User: A tyrosine on a strand beside a helix marks this site on the hydrogenase maturation factor HypA from Desulfuribacillus. The binder is a nanobody, numbered sequentially rather than by an antibody scheme.

Target: MHELSVMSGIIDVVSNSARENGIEKVKKVRLIVGQMSNALPDALQMGFEMLKETGPFTEDAVLEIEFIKTTVKCLDCEYEYHPEEGYIFTCPTCKSIRTEVIDGEQLYVDYYEGDESHDS

Starting nanobody: QVQLVESGGGLVQAGGSLRLSCAASGRTISTYNMAWFRQAPGKEREFVAAVIGRSSTRYADSVKGRFTISRDNAKNTVFLQMNSLKPEDTAVYYCAANESPIFLPDSSQFDYWGQGTQVTVSS

The two are predicted to dock like this:
């Protein structure tokens, strides 16, 4: 459900860009997806396959996902770490709860590849 | 409406540094995708760096490690710190913004643009 809405947005952005740049067929989309985006890679892949026909994609178009782990910084001791569990951000070194997420919230299109339009 | 005004451009020797500013007015830009693009004479406008939503950043490979983008929400301003400048960095630098929930580093997807600021790097 959530990933379908996200994928619809991705397809809309890629489709609009392709139209503006004269690209008729898109064969690859590369996403950067942070752990904190709450978008699951497998569900995004499923959503792409379900919605791909609504966009300018070739039949064999692929979705490539780079997944980024959450990185948290302790504001008391400056230790940076990858939390083990979802959103529990207690510093493993000093046990402080004063922490800041510094990476892992991405959700964007890195690039897409396709062929330009032609008349033949 | 958002209005963007760049400043900080100029002439600098290779190896030098410049800091570009992009002051925004009309609306708070704290949640916008903010990007720098540049255009050299006779070339297409190319992506340089972006702050995506709240905290994510992205850099073009040609500037990674040398340029740093940042946003000061209190000043409603985006900065581009440019170090180790090379003659090929010579261009007009443009600040751009959009509110898209999905960022794509394609200039056609940006709604708001500044006037540009000239950066010239001499050998």

How do they meet?

Model: The binder's CDR2 lies by that tyrosine, target Y108, while CDR3 spans the strand and the helix. All structures and outcomes here are computed predictions, untested by experiment.

User: Summarise what S56T/R58E/S108R does to binding.

Model: Predicted binding is reduced, so the starting sequence remains the working design. Binder T56 settles against target Q106, and R108 hydrogen-bonds to target N21 and the E20 backbone. Binder E58 trades a salt bridge with target D110 for hydrogen bonds to Q106 and Y108. An acid near D110 may be repelled, but this round cannot separate the swaps.

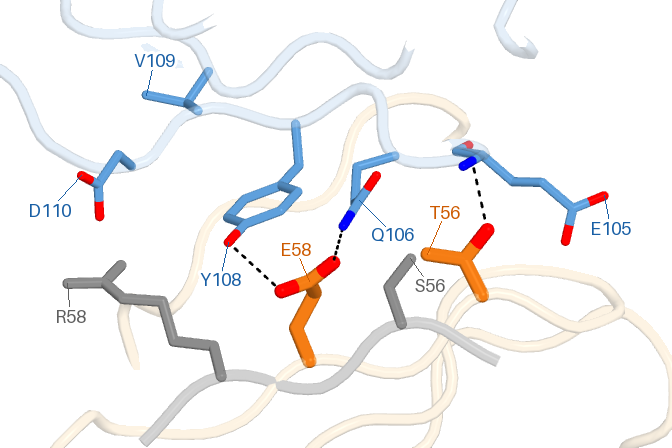
R58E and S56T near target Q106, Y108 and D110, with old side chains gray, new ones orange and target residues blue. Dashes in these pictures mark polar contacts in a single prediction; only those that persist from model to model count as bonds in the text.

User: How would binding shift if the binder took on S108N?

Model: It is predicted to weaken sharply, and the swap is dropped. Binder S108 rests against target E20, whereas the variant has no reliable placement. Space there may favor a small side chain.

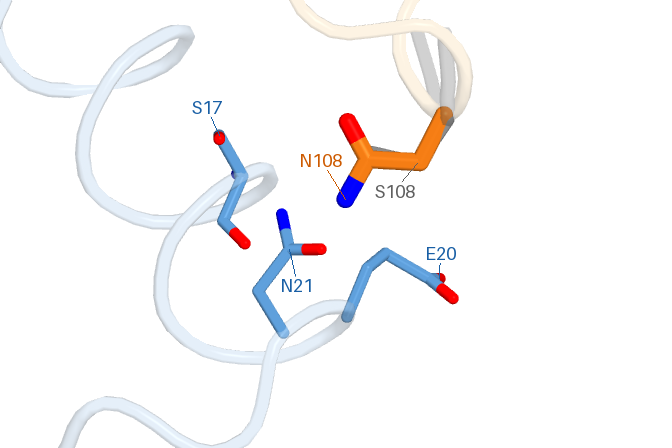
S108N laid onto the earlier design's pose, near target S17, E20 and N21.

User: What does S55R do to affinity?

Model: It raises predicted affinity and joins the working design. Binder S55 offers a hydrogen bond to target E105. Arginine forms salt bridges with target E100 and E105, hydrogen-bonds to the V101 backbone and touches target I102. A long, positive side chain plausibly suits this acidic stretch.

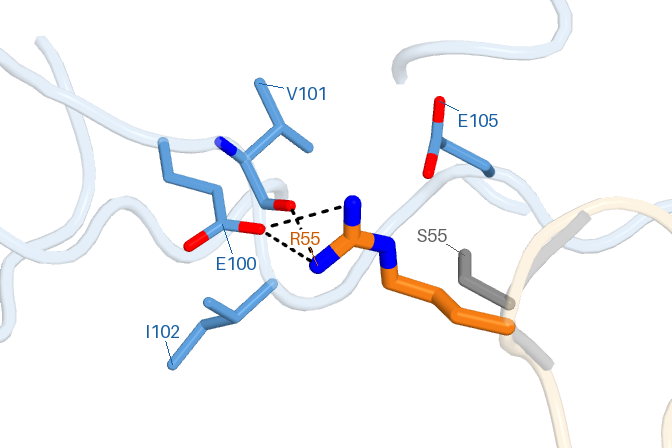
S55R with target E100, V101, I102 and E105.

User: Sum up the effect of I52V/R58L/I102L.

Model: Predicted binding is greatly reduced, so none is kept. In the working design, binder I52 and R58 lean on target Y108, R58 pairs with D110, and binder I102 fits against target G9, I10, V13 and L107. The variant cannot be placed with confidence, and no single swap can be blamed.

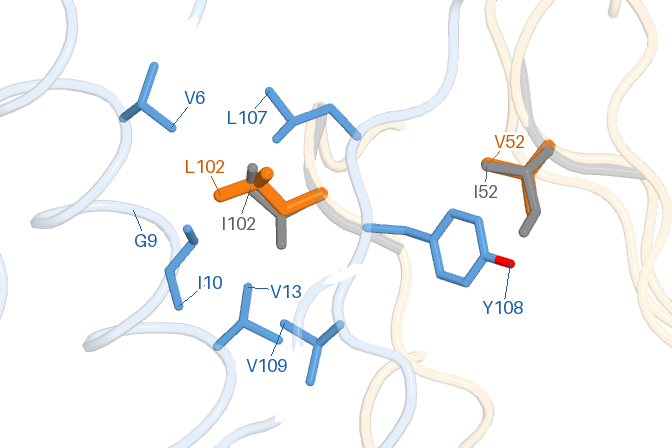
I102L and I52V near target G9, I10, V13, L107 and Y108.

User: How would binding change with R58P?

Model: It is expected to strengthen, and proline is carried forward. Binder P58 stays against target Y108 but gives up arginine's salt bridge and backbone hydrogen bond to D110. Elsewhere, binder P105 now meets target D110, and binder Q109 meets target V13. The salt bridge appears dispensable, perhaps because CDR3 can now sit closer.

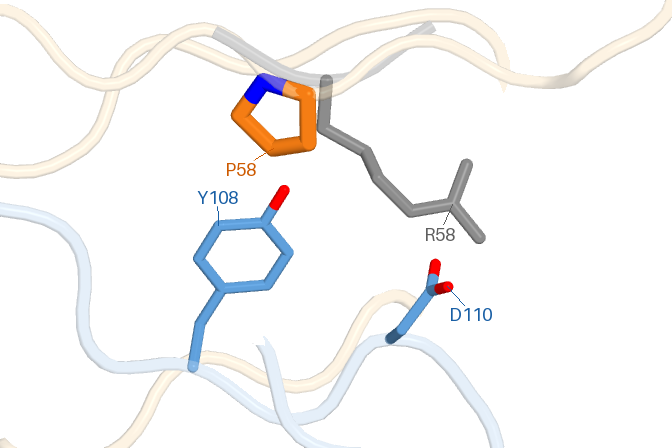
R58P beside target Y108 and D110.

User: What does L104V do to affinity?

Model: It reduces predicted affinity, so leucine stays. Binder L104 touches target V13, V14, S17, V109 and Y112. Valine loses V14 and S17, and binder Q109 slips off V13. The shorter side chain probably underfills this largely hydrophobic groove between helix and strand.

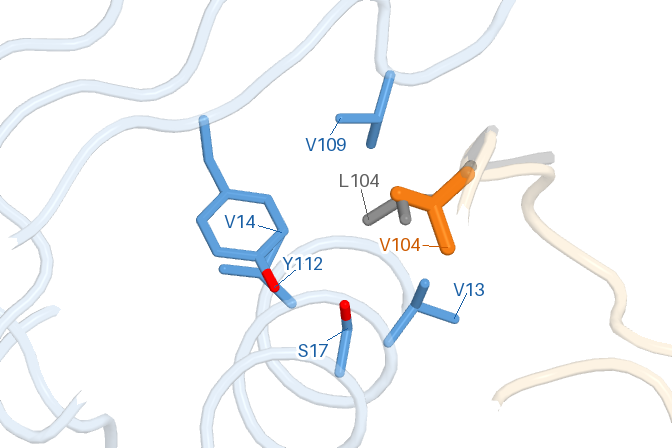
L104V among target V13, V14, S17, V109 and Y112.

User: Summarise the binding consequence of F103W.

Model: Modelled binding is much weaker, and phenylalanine remains. Binder F103 lies against target Y108, and its backbone hydrogen-bonds to that of target V109. Tryptophan yields no dependable complex, possibly because its larger ring cannot fit while the backbones stay paired.

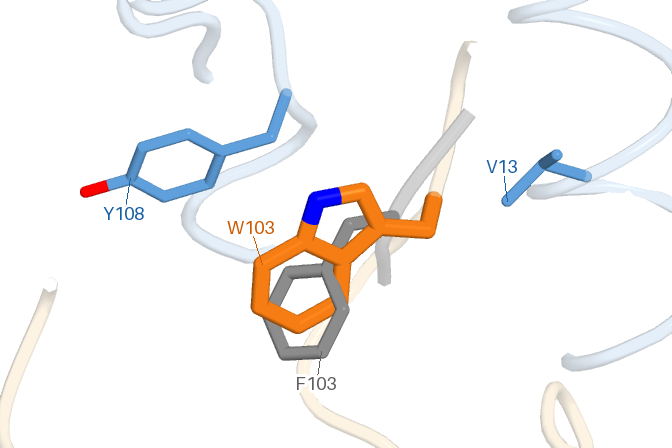
F103W near target V13 and Y108.

User: How would binding shift with F103L/S108R/Q109I?

Model: It is predicted to weaken greatly, leaving the working design unchanged. The swaps alter the residues facing target Y108, E20 and the helix patch of V13, N16 and S17, respectively. With no trustworthy arrangement for the variant, their shares of the loss are unknown.

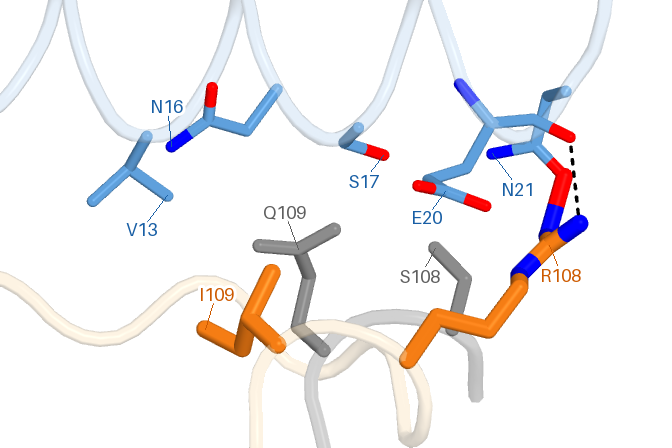
S108R and Q109I near target V13, N16, S17, E20 and N21.

User: What happens to affinity with L104F?

Model: Computed affinity falls steeply, so the swap is discarded. The ring reaches target Y111 but loses leucine's contact with V14, and binder P105 leaves target D110. As with valine, V14 is missed, suggesting that shape matters more than bulk in this groove.

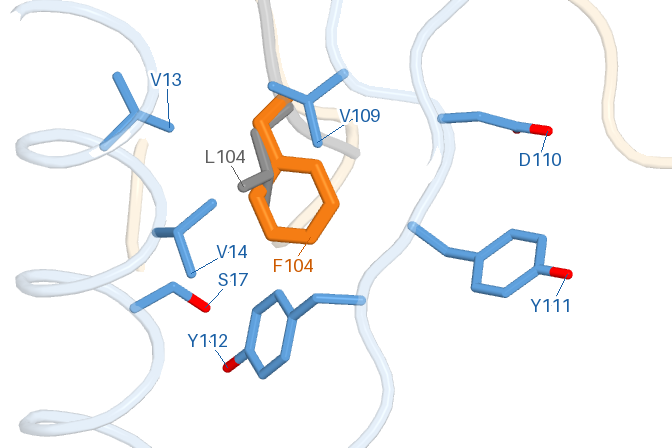
L104F among target V13, V14, V109, Y111 and Y112.

User: Give the binding consequence of I102F/P105L/D106S.

Model: Predicted binding is far weaker, and the set is dropped. Before the swaps, binder I102 touches target G9, I10 and V13, P105 touches target D110, and D106 hydrogen-bonds to target S17 and N21. The variant's position is too uncertain to show which contacts survive.

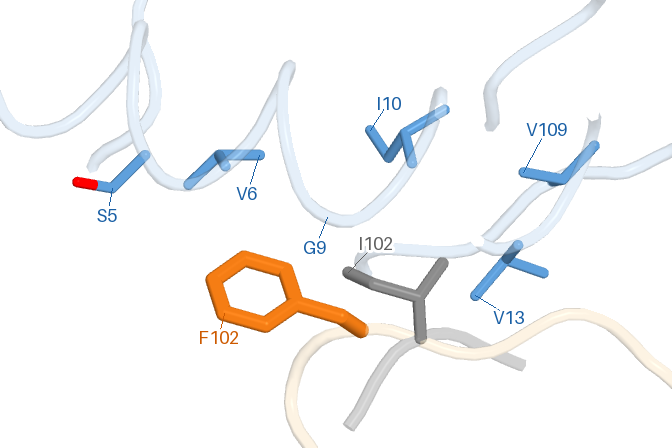
I102F near target V6, G9, I10 and V13.

User: How would binding respond to Q109S?

Model: It is expected to weaken sharply, so glutamine stays. Binder Q109 lies along target V13, N16 and S17, while serine makes no lasting contact. It is probably too short to reach the helix.

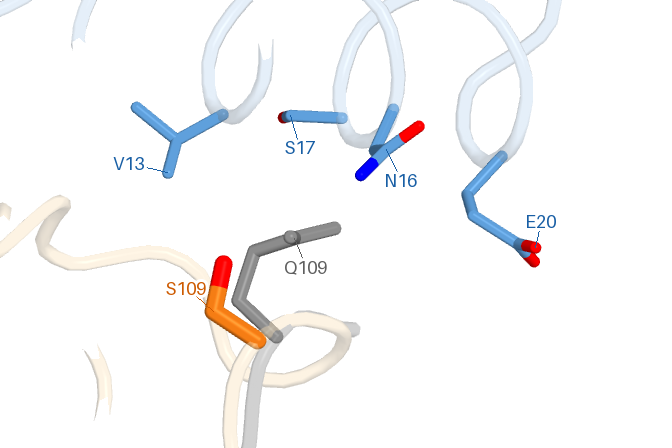
Q109S beside target V13, N16 and S17.

User: What does I52R/R54F/L104F do to affinity?

Model: It greatly lowers predicted affinity, and nothing carries forward. The swaps replace binder I52 at target Y108, R54 in its salt bridge with target E105, and L104 in the groove. No credible complex emerges. L104F is unfavorable alone and may be enough to explain this, leaving the other two unresolved.

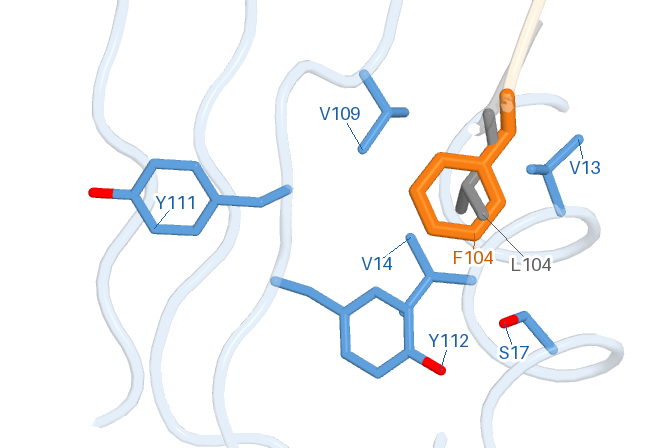
L104F near target V13, V14, S17, V109 and Y112.

User: Summarise the effect of I52T/S100A/L104I.

Model: Predicted binding is enhanced, and all three enter the working design. Binder I104 lets go of target S17 but retains V13, V14, V109 and Y112. Binder T52 loses the contact with target Y108, and A100 loses a faint one with V13. Binder R54 exchanges its salt bridge to target E105 for contact with L107, while R55 parts from target E100 and I102. Isoleucine may fit the groove better, but no swap is isolated, and these contacts do not clearly explain the gain.

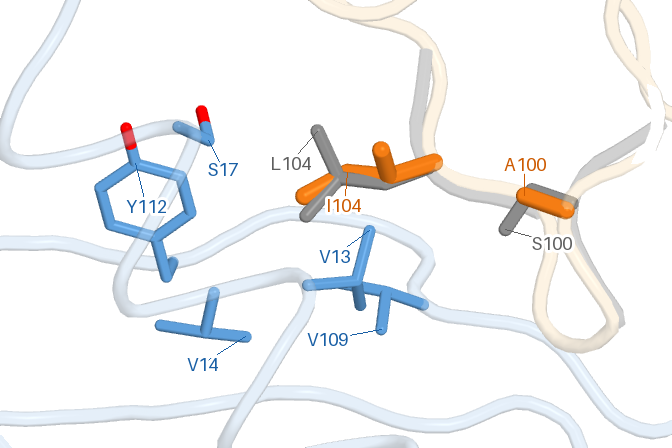
L104I and S100A near target V13, V14, S17, V109 and Y112.

User: How would binding shift with I102F alone?

Model: It is predicted to stay about the same, so isoleucine is retained. The ring keeps target G9, I10 and L107 and trades V13 for V6, while binder S56 gains target Y108. This patch seems to accept either hydrophobic shape.

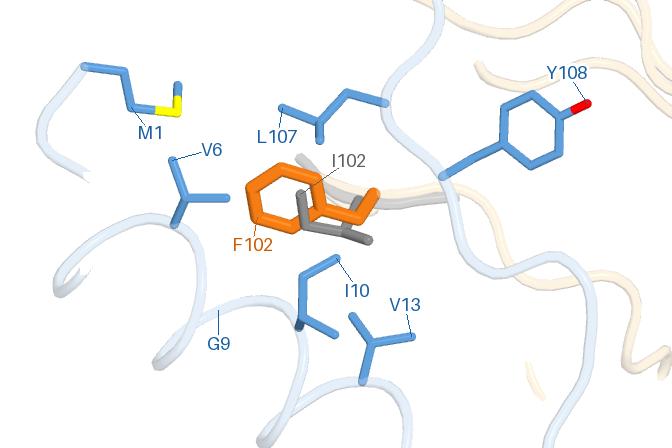
I102F among target V6, G9, I10, V13 and L107.

User: What does D106G do to affinity?

Model: It cuts modelled affinity severely, and aspartate stays. Binder D106 hydrogen-bonds to target S17 and N21, whereas glycine holds no stable contact. The swap likely removes a polar anchor on the helix and may also loosen the loop.

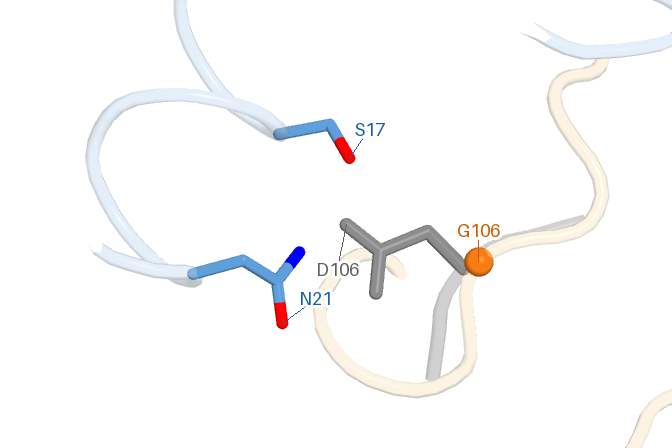
D106G beside target S17 and N21.

User: Sum up the consequence of I102N/F103M/Q109L.

Model: Predicted binding is greatly reduced, so the working design stands. The swaps put a polar group where the binder meets target I10, V13 and L107, remove the ring at target Y108, and take the amide away from target N16 and S17. Any could hurt, but the variant cannot be positioned reliably enough to tell.

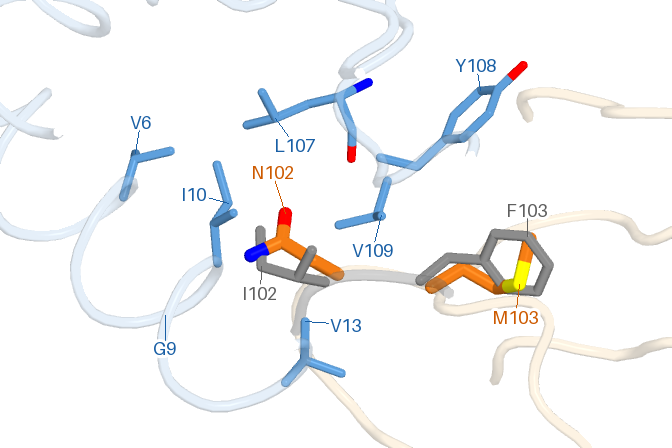
I102N and F103M laid onto the earlier design's pose, near target I10, V13, L107 and Y108.

User: How would binding change if the binder took on P105L?

Model: It is expected to weaken greatly, so proline remains. Leucine keeps the contact with target D110, adds Y108 and forms a backbone hydrogen bond with target V109. Those gains do not explain the loss. Proline's rigidity may help hold CDR3 in its binding shape.

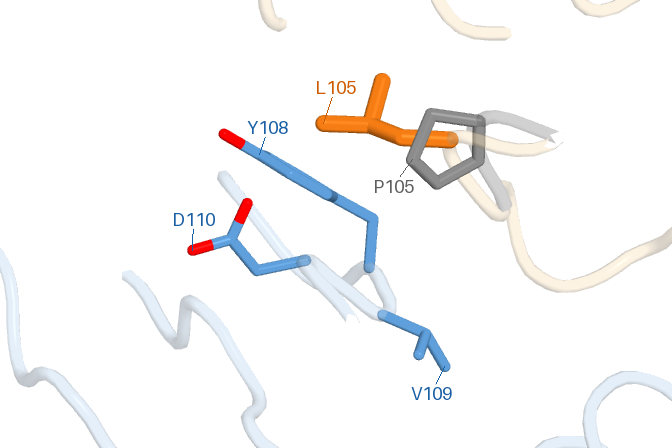
P105L with target Y108, V109 and D110.

User: What does S56N do to affinity?

Model: It reduces predicted affinity, and serine stays. Binder N56 still touches target Q106 and adds a hydrogen bond to the target's E105 backbone. The contacts give no clear reason, though a new hydrogen bond need not repay the cost of stripping water from an amide.

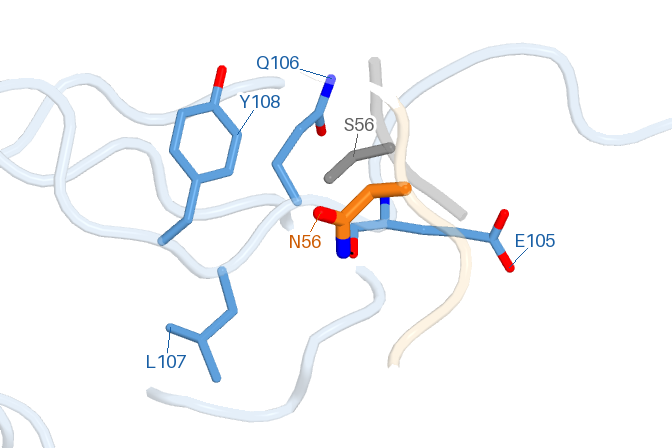
S56N near target E105, Q106, L107 and Y108.

User: Which design comes out best overall?

Model: The one carrying I52T/S55R/R58P/S100A/L104I. It is predicted to bind far better than the start, with a confidently modelled interface.

Final nanobody: QVQLVESGGGLVQAGGSLRLSCAASGRTISTYNMAWFRQAPGKEREFVAAVTGRRSTPYADSVKGRFTISRDNAKNTVFLQMNSLKPEDTAVYYCAANEAPIFIPDSSQFDYWGQGTQVTVSS

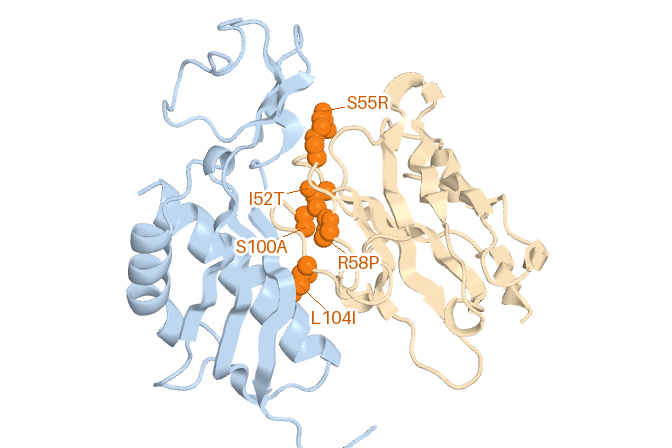
The whole final complex, with the target pale blue, the binder pale orange and side chains that differ from the start as orange spheres.

User: What does this target want from a binder?

Model: The predictions favor a hydrophobic stretch of CDR3 between the target's helix and strand. Binder position 102 takes isoleucine or phenylalanine against target G9, I10 and L107. Binder F103 supplies a ring at target Y108 and backbone pairing with V109. At binder 104, isoleucine or leucine reaches target V14, and proline is preferred at 105.

Along the helix, they favor polar binder residues: D106 for hydrogen bonds to target S17 and N21, a small S108 beside target E20, and a long Q109 across target N16 and S17. In CDR2, they favor P58 against target Y108 and S56 by Q106, with R54 resting on L107. Arginine at binder 55 helps when introduced, although it is not among the final interface contacts.

The predictions argue against tryptophan at binder 103, valine or phenylalanine at 104, leucine at 105, asparagine at 56 or 108, and trimming the side chains at 106 or 109. They also caution against choosing a swap merely because it adds contacts.